# Side-chain requirements of an antibody Fv against a DUF1488 protein

The starting design is an antibody Fv that sits across the helices of a DUF1488 domain-containing protein from Pseudomonadota and reaches an adjoining loop and strand. All structures and binding effects described here are computed rather than measured.

Target: MDTVETFYTVSLCDYPGLPEQERQRAEARYARVMERQLGGAEQVALALECVLGLEDTPPEEITEEAKALFARWTKASNAAIQAGMQGLGDGESSFFEVRFS

Starting design: VH: QITLKESGPTLVKPTQTLTLTCTFSGFSLNGQFQQESWIRQPPGKALEWLALISRTGSEYNNPSLKSRLTVTKDTSKNQVVLTMTNMDPVDTATYYCARIVLGRSQYYWGQGTLVTVSS VL: DIQMTQSPSSLSTSVGDRVTITCRASQGISEFLAWYQQKPGKAPKLLIYEADTLKSGVASRFSGSGSGTDFTFTISSLQPEDVATYFCQQYSIHPWTFGQGTKLEIK

The predicted pose of the binder on its target:
């Protein structure tokens, strides 16, 4: 459940047939774990800016600070996926998308 | 259901250019943090990563093969294409495409296609 | 490039035995290491990611541990269907690199 102060949004993608209420609950569980792991909603958005930039950064140009942040993002995201998918069936094709508001 | 299927020639002559296409089903190539990779495995040998292409089309190739490799993506056809020039018998291998989402456990390989380079 | 070195290169042991395979990275990769099983003529199958996390649907006899440069893969009680080649892979820094593999056989 996002407020006016939300810095990002979460969408569960590629899970057809999931009732909207269950989708929103999964997205909320994902967001809650991301915020716990990274230190709040603003910190999730700051990390998102960095990690999205890494998609197109040549590996040799990635700083040690960016690698560390991506490692923290990855660990948080994996925990958040487990929480978000709790009680849902096989979601191998599904994924959570995080976007700036 | 996600599937990846490699297609292209199974026999190539030395010096020719290999073109392999990976066709994806069950998901879009525009997913966040999604990367597509080409990997090969010579008979009886270790896997060798060849190249990747990012969601936005940025290409990174294995430096030992960089001058020979090109990877392109056509999101309208849900396809990724590998081109490898100047093939040699040592390039005989099973070629795989793979989909990887950065920071996720979602990692899918195609079944692979054997490419034999011989006169 | 990050070099991944596996040990041993081959292993022959009995059903029910504990199997241990190690993988060393030439520089730190944190926890970004995966373990794969590959049977002849098949694509690799992911078993473990983030060094110690079992992929959904993978048998609990498989486990992994380690961080930084030294990683261990374990089969607690070898089963006949576990005959395969096992590879580690780092995914911390491109290019992603693989270990040379460990061929596991049953006596």
């Amino acid at each position: 459940m996002d407020t006016v102060e939300t810095f990002y949004t979460v969408s569960l993608c590629d899970y057809p047939g999931l009732p909207e209420q269950e989708r929103q609950r999964a997205e909320a569980r994902y967001a809650r774990v991301m915020e716990r792991q990274l230190g709040g909603a603003e910190q999730v958005a700051l990390a998102l800016e960095c990690v999205l930039g890494l998609e197109d950064t040549p590996p040799e140009e990635i700083t040690e600070e960016a690698k560390a942040l991506f490692a923290r993002w990855t660990k948080a995201s994996n925990a958040a996926i487990q929480a978000g998918m709790q009680g849902l069936g096989d979601g191998e094709s599904s994924f959570f998308e995080v976007r700036f508001s | 259901q996600i599937t990846l299927k490699e297609s292209g020639p199974t026999l190539v002559k030395p010096t020719q250019t290999l073109t392999l296409t990976c066709t994806f089903s069950g998901f879009s190539l525009n997913g966040q943090f999604q990367q597509e990779s080409w990997i090969r495995q010579p008979p009886g040998k270790a896997l060798e990563w060849l190249a990747l292409i990012s969601r936005t089309g940025s290409e990174y190739n294995n430096p030992s093969l960089k001058s020979r490799l090109t990877v392109t993506k056509d999101t309208s056809k849900n396809q990724v294409v590998l081109t490898m020039t100047n093939m040699d018998p040592v390039d005989t291998a099973t070629y795989y495409c793979a989909r990887i989402v950065l920071g996720r456990s979602q990692y899918y390989w195609g079944q692979g296609t054997l490419v034999t380079v011989s006169s | 490039d990050i070099q991944m070195t596996q040990s041993p290169s081959s292993l022959s042991t009995s059903v029910g035995d504990r199997v241990t395979i190690t993988c060393r990275a030439s520089q730190g990769i944190s926890e970004f290491l995966a373990w794969y099983q590959q049977k002849p003529g098949k694509a690799p199958k992911l078993l473990i990611y983030e060094a110690d996390t079992l992929k959904s649907g993978v048998a609990s006899r498989f486990s992994g541990s380690g961080s930084g440069t030294d990683f261990t893969f374990t089969i607690s009680s070898l089963q006949p269907e576990d005959v395969a080649t096992y590879f580690c892979q780092q995914y911390s820094i491109h290019p992603w690199t693989f270990g040379q593999g460990t061929k596991l056989e049953i006596k």

Numbering runs sequentially along each chain and follows no antibody convention. In CDR-H1, heavy Phe33 rests against target Val51, Leu52, Glu55 and Trp73, while heavy Gln32 meets the strand. CDR-H2 faces the acidic target pair Glu55 and Asp56, and CDR-H3 reaches target Phe70, Ile81 and the loop at Glu92. The light chain adds contacts with target Pro59, Ala71 and Asn78. Each variant is built on, and compared with, the best design so far, called the working design.

## 1. Heavy Arg55→Tyr

Heavy Arg55 forms a salt bridge with target Glu55. Replacing it with tyrosine is likely a setback for predicted binding. No reliable pose emerges, plausibly because a neutral ring cannot supply the charge pairing.

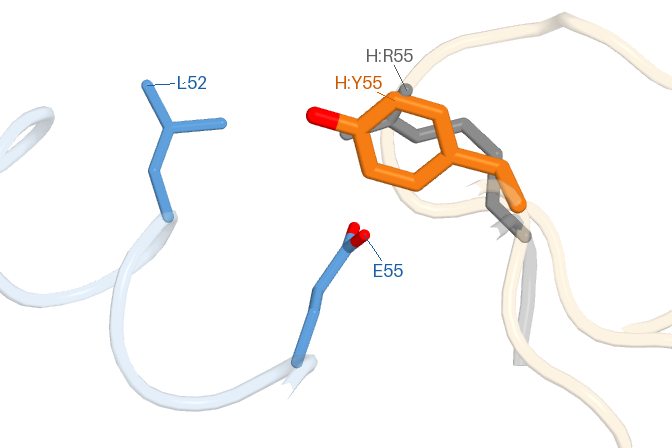
Heavy Arg55→Tyr near target Leu52 and Glu55, with the old side chain gray, the new one orange and target residues blue. The close-ups each come from a single predicted structure, whose polar contacts are dashed; a bond that most other predictions lack is treated as absent in the text.

## 2. Heavy Gln32→Met

Heavy Gln32 lies against target Leu52, Glu97 and Val98 and hydrogen-bonds to the Val98 backbone. The methionine variant is modelled as a compromised binder. Its placement is uncertain, but methionine offers similar length without the amide, suggesting that the hydrogen bond matters.

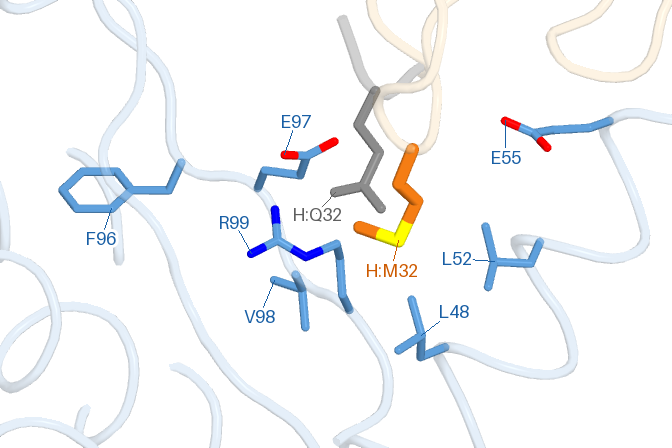
Heavy Gln32→Met beside target Leu52, Glu97 and Val98.

## 3. Heavy Leu102→Arg

Heavy Leu102, in CDR-H3, leans on target Phe70. With arginine in place, the target is predicted to be engaged worse than by the working design. The complex is poorly defined; a charged group probably suits this aromatic surface less than leucine does.

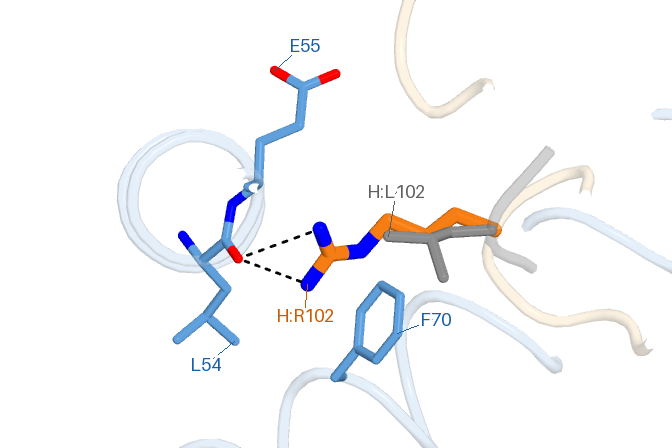
Heavy Leu102→Arg near target Leu54, Glu55 and Phe70.

## 4. Heavy Arg55→Tyr/Arg99→Met/Gln106→Asp

Heavy Arg55 pairs with target Glu55, while heavy Arg99 and Gln106 graze target Phe95 and Glu92, respectively. The prediction for this combination is a regression. No dependable pose results. The tyrosine is already unfavorable alone, and the effects of the two CDR-H3 mutations cannot be separated.

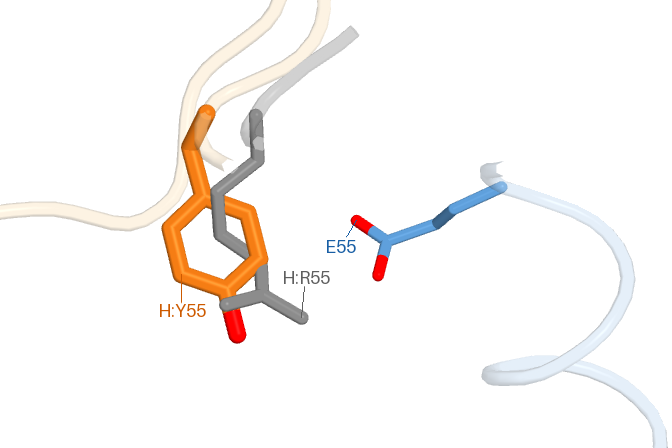
Heavy Arg55→Tyr near target Glu55, with the variant laid onto the earlier pose.

## 5. Heavy Gly31→Thr/Thr56→Lys and light Ser30→Tyr

Heavy Gly31 brushes target Phe95, heavy Thr56 hydrogen-bonds to target Asp56, and light Ser30 has no consistent partner. Together, the mutations are a predicted improvement and enter the working design.

Heavy Thr31 now packs against target Phe95, and light Tyr30, in CDR-L1, covers target Lys67, Ala68 and Ala71. Heavy Lys56 gives up the hydrogen bond, and target Ser93 bonds to heavy Gly26 instead of heavy Tyr108. The added packing may outweigh the losses, though no single mutation can be credited.

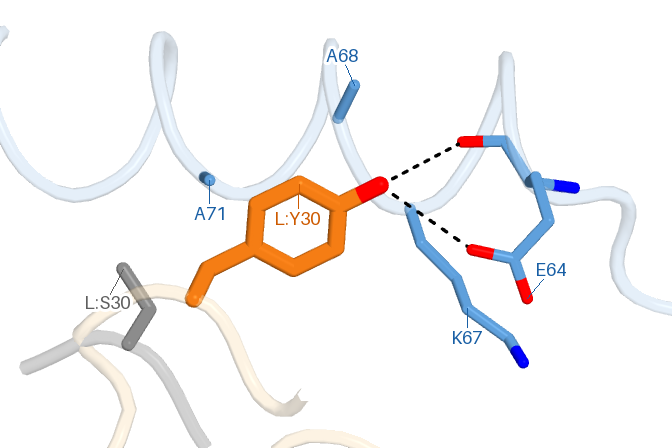
Light Ser30→Tyr beside target Glu64, Lys67, Ala68 and Ala71.

## 6. Heavy Ser58→His/Tyr60→Ser/Gly103→Tyr

Heavy Ser58 hydrogen-bonds to target Asp56, heavy Tyr60 lies along target Asp56 to Pro59, and heavy Gly103 skims the helix bearing target Thr74. This variant is expected to behave as a weaker binder. Its pose is unresolved; disturbed CDR-H2 contacts and crowding at the former glycine are both possible causes.

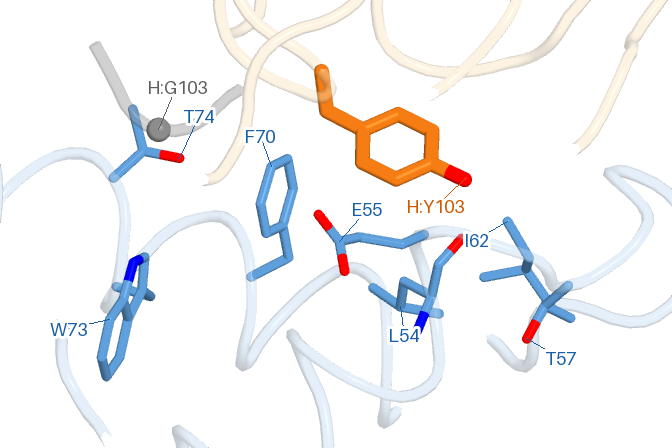
Heavy Gly103→Tyr, superimposed on the earlier pose, near target Phe70, Trp73 and Thr74.

## 7. Heavy Gln32→Trp/Phe33→Tyr/Gly103→Leu

Heavy Gln32 bonds to the target strand, heavy Phe33 occupies the patch around target Trp73, and heavy Gly103 lightly meets the helix. With all three enlarged, predicted engagement is far worse. No convincing pose is found, perhaps because these sites lack room for the extra bulk.

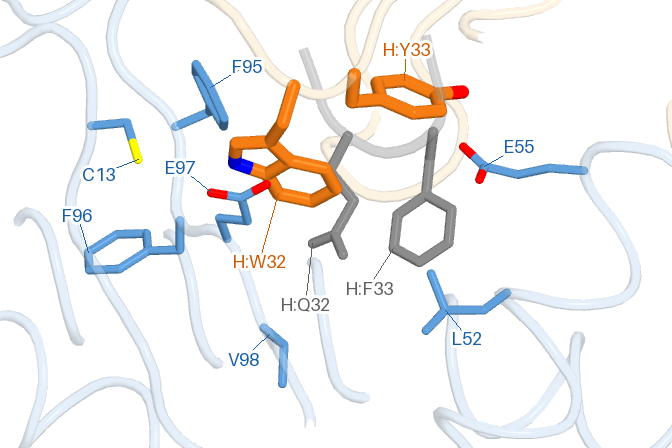
Heavy Gln32→Trp/Phe33→Tyr, overlaid on the earlier pose, near target Leu52, Glu55 and Val98.

## 8. Heavy Arg104→Thr and light Ile93→Leu

Heavy Arg104 contacts target Ile81, and light Ile93, in CDR-L3, contacts target Lys67. The computed result is an improvement, and both mutations are carried forward.

Heavy Thr104 keeps its contact, whereas light Leu93 largely withdraws from target Lys67. Heavy Gln106 gains a hydrogen bond to the target Ser94 backbone, and heavy Gln32 regains packing against target Leu52. The compact threonine may let CDR-H3 settle better, but its contribution is not isolated.

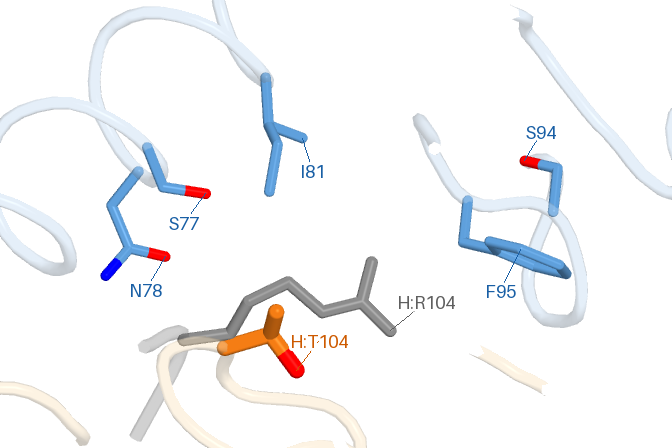
Heavy Arg104→Thr near target Ser77, Asn78 and Ile81.

## 9. Heavy Thr31→Ala/Gly103→Ser

Heavy Thr31 rests on target Phe95, and heavy Gly103 grazes target Thr74, Ser77 and Asn78. The pair of mutations is a large predicted setback. Without a trustworthy pose, reduced packing on the strand and a constrained CDR-H3 remain conjectures.

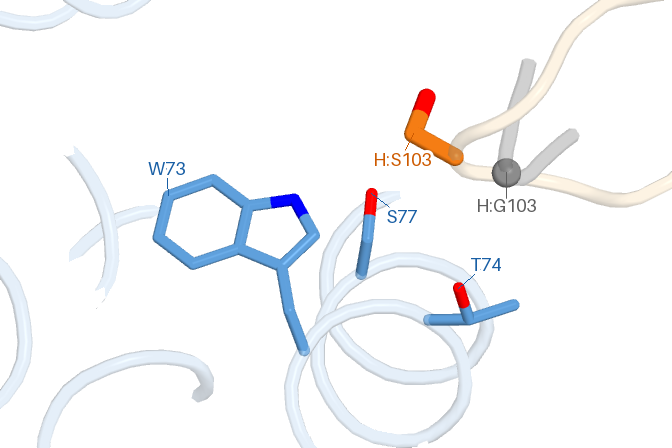
Heavy Gly103→Ser beside target Trp73, Thr74 and Ser77.

## 10. Heavy Phe33→Gln/Ser58→Tyr and light Glu50→Gln

Heavy Phe33 sits against target Val51, Leu52 and Trp73, while heavy Ser58 and light Glu50 hydrogen-bond to target Asp56 and Asn78, respectively. The variant is modelled as a poorer binder.

The Fv shifts, and heavy Gln33 meets target Leu48 and takes over the bond to target Val98 from heavy Gln32. Heavy Tyr58 and light Gln50 touch their partners without hydrogen-bonding. The new arrangement apparently fails to repay the lost aromatic packing and polar contacts.

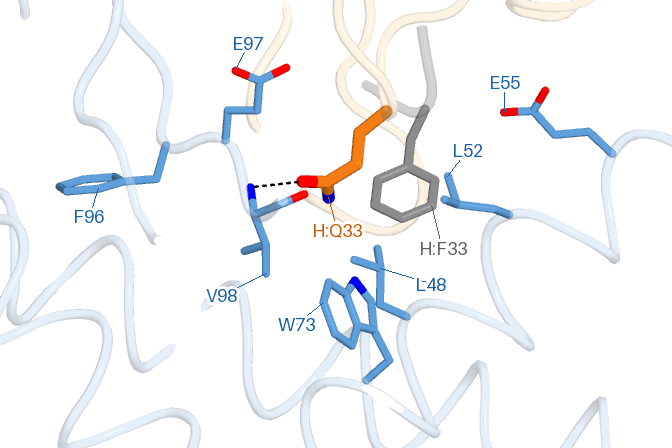
Heavy Phe33→Gln among target Leu48, Leu52, Trp73 and Val98.

## 11. Heavy Gln32→Asn and light Leu93→Lys

Heavy Gln32 bonds to the target Val98 backbone, and light Leu93 only brushes target Lys67. With asparagine and lysine in place, the target is expected to be engaged far worse. The pose is uncertain. The shorter amide may fall short of the strand, and the new lysine may repel target Lys67.

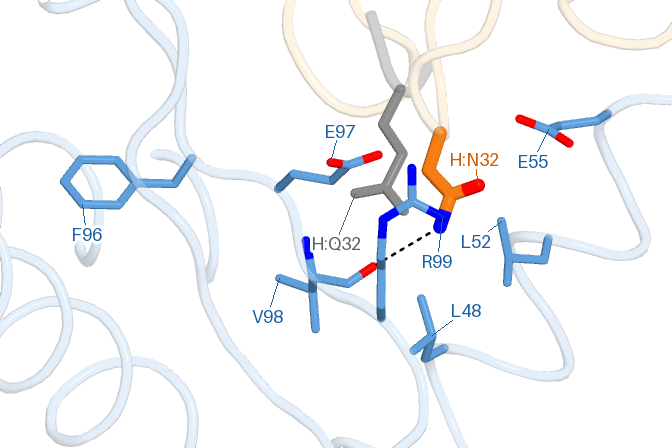
Heavy Gln32→Asn near target Leu52, Glu97 and Val98.

## 12. Heavy Tyr108→Phe and light Tyr30→Thr/Glu31→Ala

Heavy Tyr108 hydrogen-bonds to the target Glu92 backbone, light Tyr30 covers the helix around target Ala68, and light Glu31 just reaches target Lys75. The prediction is a large regression. No clear pose remains, and removing a hydroxyl, a ring and a charge at once may weaken separate parts of the interface.

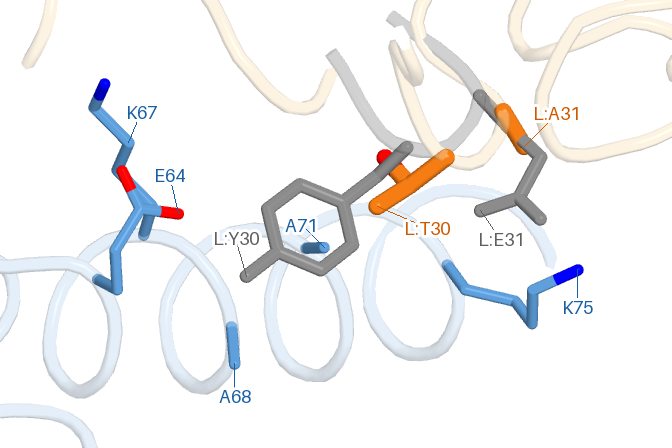
Light Tyr30→Thr/Glu31→Ala beside target Lys67, Ala68, Ala71 and Lys75.

## 13. Heavy Arg55→Ile

Heavy Arg55 still forms its salt bridge with target Glu55. Isoleucine here is likely a setback for modelled binding. It scarcely reaches the glutamate, and light Glu50 loses its bond to target Asn78. As with tyrosine, the result points to a need for a long, positive side chain.

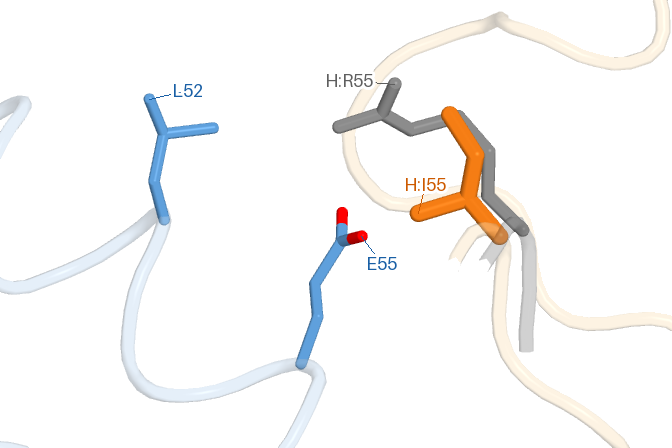
Heavy Arg55→Ile near target Leu52 and Glu55.

## 14. Heavy Asn30→Asp/Ser58→Thr/Tyr60→Phe

Heavy Asn30 makes no lasting contact, heavy Ser58 bonds to target Asp56, and heavy Tyr60 bonds to the backbone of target Asp56 and Thr57 while touching Pro59. The variant is predicted to behave as an improved binder and becomes the working design.

Heavy Thr58 preserves its hydrogen bond, heavy Phe60 packs along target Asp56, Thr57 and Pro59, and heavy Asp30 remains unengaged. Ring packing seems able to replace the tyrosine's hydrogen bonds, although the gain belongs to the set.

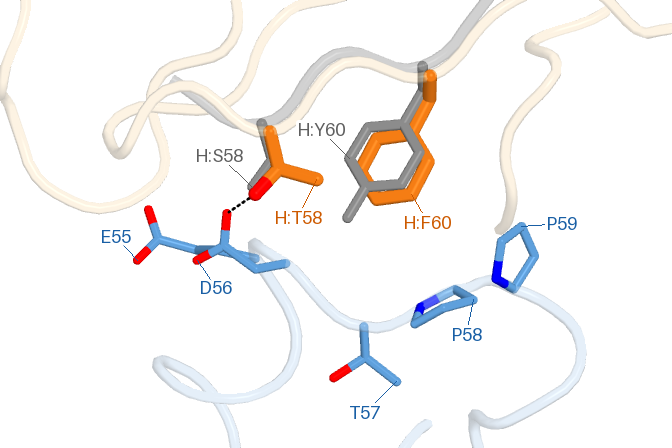
Heavy Ser58→Thr/Tyr60→Phe along target Glu55 to Pro59.

## 15. Heavy Gln32→Arg/Leu102→Arg and light His94→Asn

Heavy Gln32 contacts target Leu52, Glu97 and Val98, heavy Leu102 meets target Phe70, and light His94 meets target Pro59. With these mutations in place, computed engagement is far worse.

Both arginines retain some packing, but the bond to target Val98 disappears and light Asn94 hardly reaches the proline. Target Glu55 also loses its hydrogen bond to heavy Phe33 and its salt bridge with heavy Arg55, suggesting that the long cations disturb neighboring contacts.

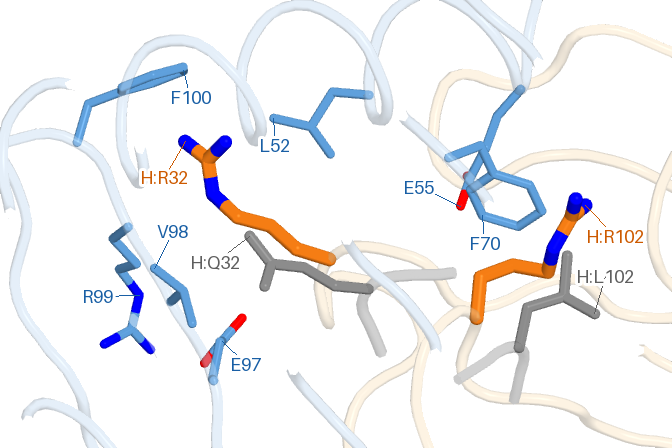
Heavy Gln32→Arg/Leu102→Arg near target Leu52, Glu55, Phe70 and Val98.

## 16. Light Phe32→Met/Thr53→Asn

Light Phe32 lies against target Phe70 and Ala71, and light Thr53 hydrogen-bonds to target Asn78. The prediction is essentially no change, so the working design stays as it is. Methionine keeps both contacts, implying that another hydrophobic group can serve. Bonds from light Thr53 and Tyr49 to target Asn78 vanish at little apparent cost.

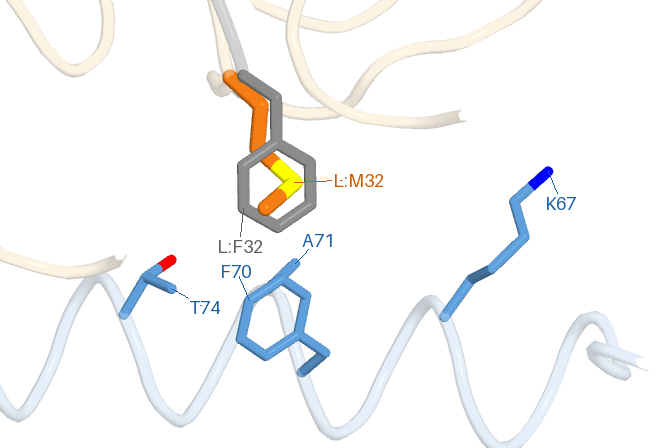
Light Phe32→Met beside target Lys67, Phe70, Ala71 and Thr74.

## 17. Light Pro95→Thr

Light Pro95, in CDR-L3, has no persistent contact with the target. Threonine here is a predicted improvement and is retained.

It makes no steady contact either, so the effect is presumably indirect. Light Leu93 now packs against target Leu54 and Ile62, and heavy Arg55 against target Glu55, while light Tyr49 and Glu50 lose some helix contacts. Removing the proline may free the loop to reposition its leucine.

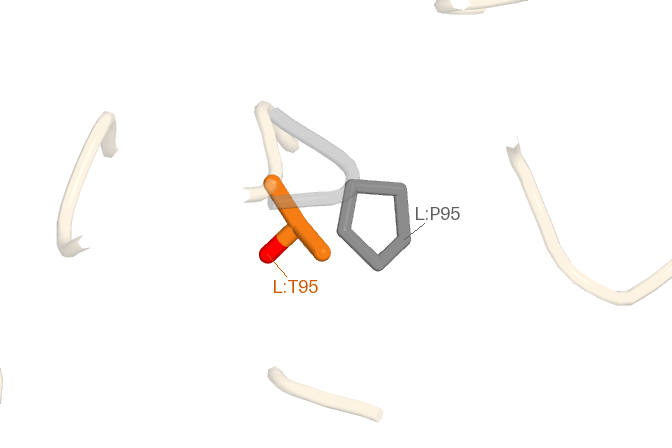
Light Pro95→Thr, with no target residue close enough to be drawn.

## The final design and what the target favors

Variant 17 is the best overall, with a confidently modelled interface and far better predicted binding than the start. It carries heavy Asn30→Asp/Gly31→Thr/Thr56→Lys/Ser58→Thr/Tyr60→Phe/Arg104→Thr and light Ser30→Tyr/Ile93→Leu/Pro95→Thr.

Final design: VH: QITLKESGPTLVKPTQTLTLTCTFSGFSLDTQFQQESWIRQPPGKALEWLALISRKGTEFNNPSLKSRLTVTKDTSKNQVVLTMTNMDPVDTATYYCARIVLGTSQYYWGQGTLVTVSS VL: DIQMTQSPSSLSTSVGDRVTITCRASQGIYEFLAWYQQKPGKAPKLLIYEADTLKSGVASRFSGSGSGTDFTFTISSLQPEDVATYFCQQYSLHTWTFGQGTKLEIK

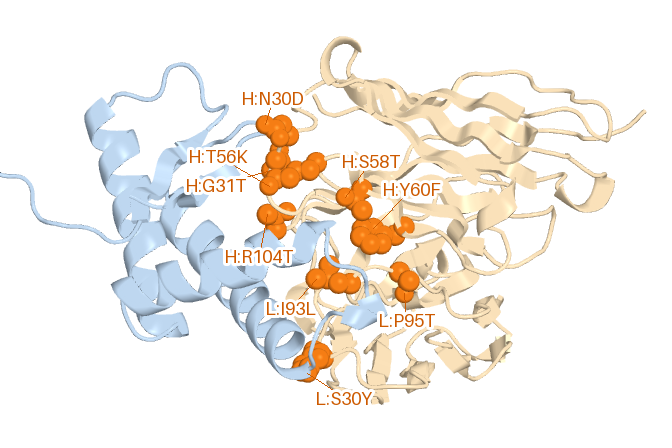
The final complex, with the target pale blue, the binder pale orange and side chains that differ from the start as orange spheres.

The predictions most clearly favor glutamine at heavy 32 to bond with the target Val98 backbone, arginine at heavy 55 to pair with target Glu55, and hydrophobic leucine at heavy 102 against target Phe70. They also prefer threonine to proline at light 95.

Evidence from combined mutations is less direct. It favors phenylalanine at heavy 33 on the patch around target Trp73, a small hydroxyl side chain at heavy 58 for target Asp56, and aromatic rings at heavy 60 and light 30, against the target's loop and helix. Compact threonines suit heavy 31 and 104, beside target Phe95 and Ile81.

The predictions argue against neutralizing heavy Arg55, placing arginine at heavy 102, or altering the length or amide of heavy Gln32. Heavy Gly103 is probably best left without a side chain, since every variant that adds one, always alongside other mutations, is predicted to bind worse.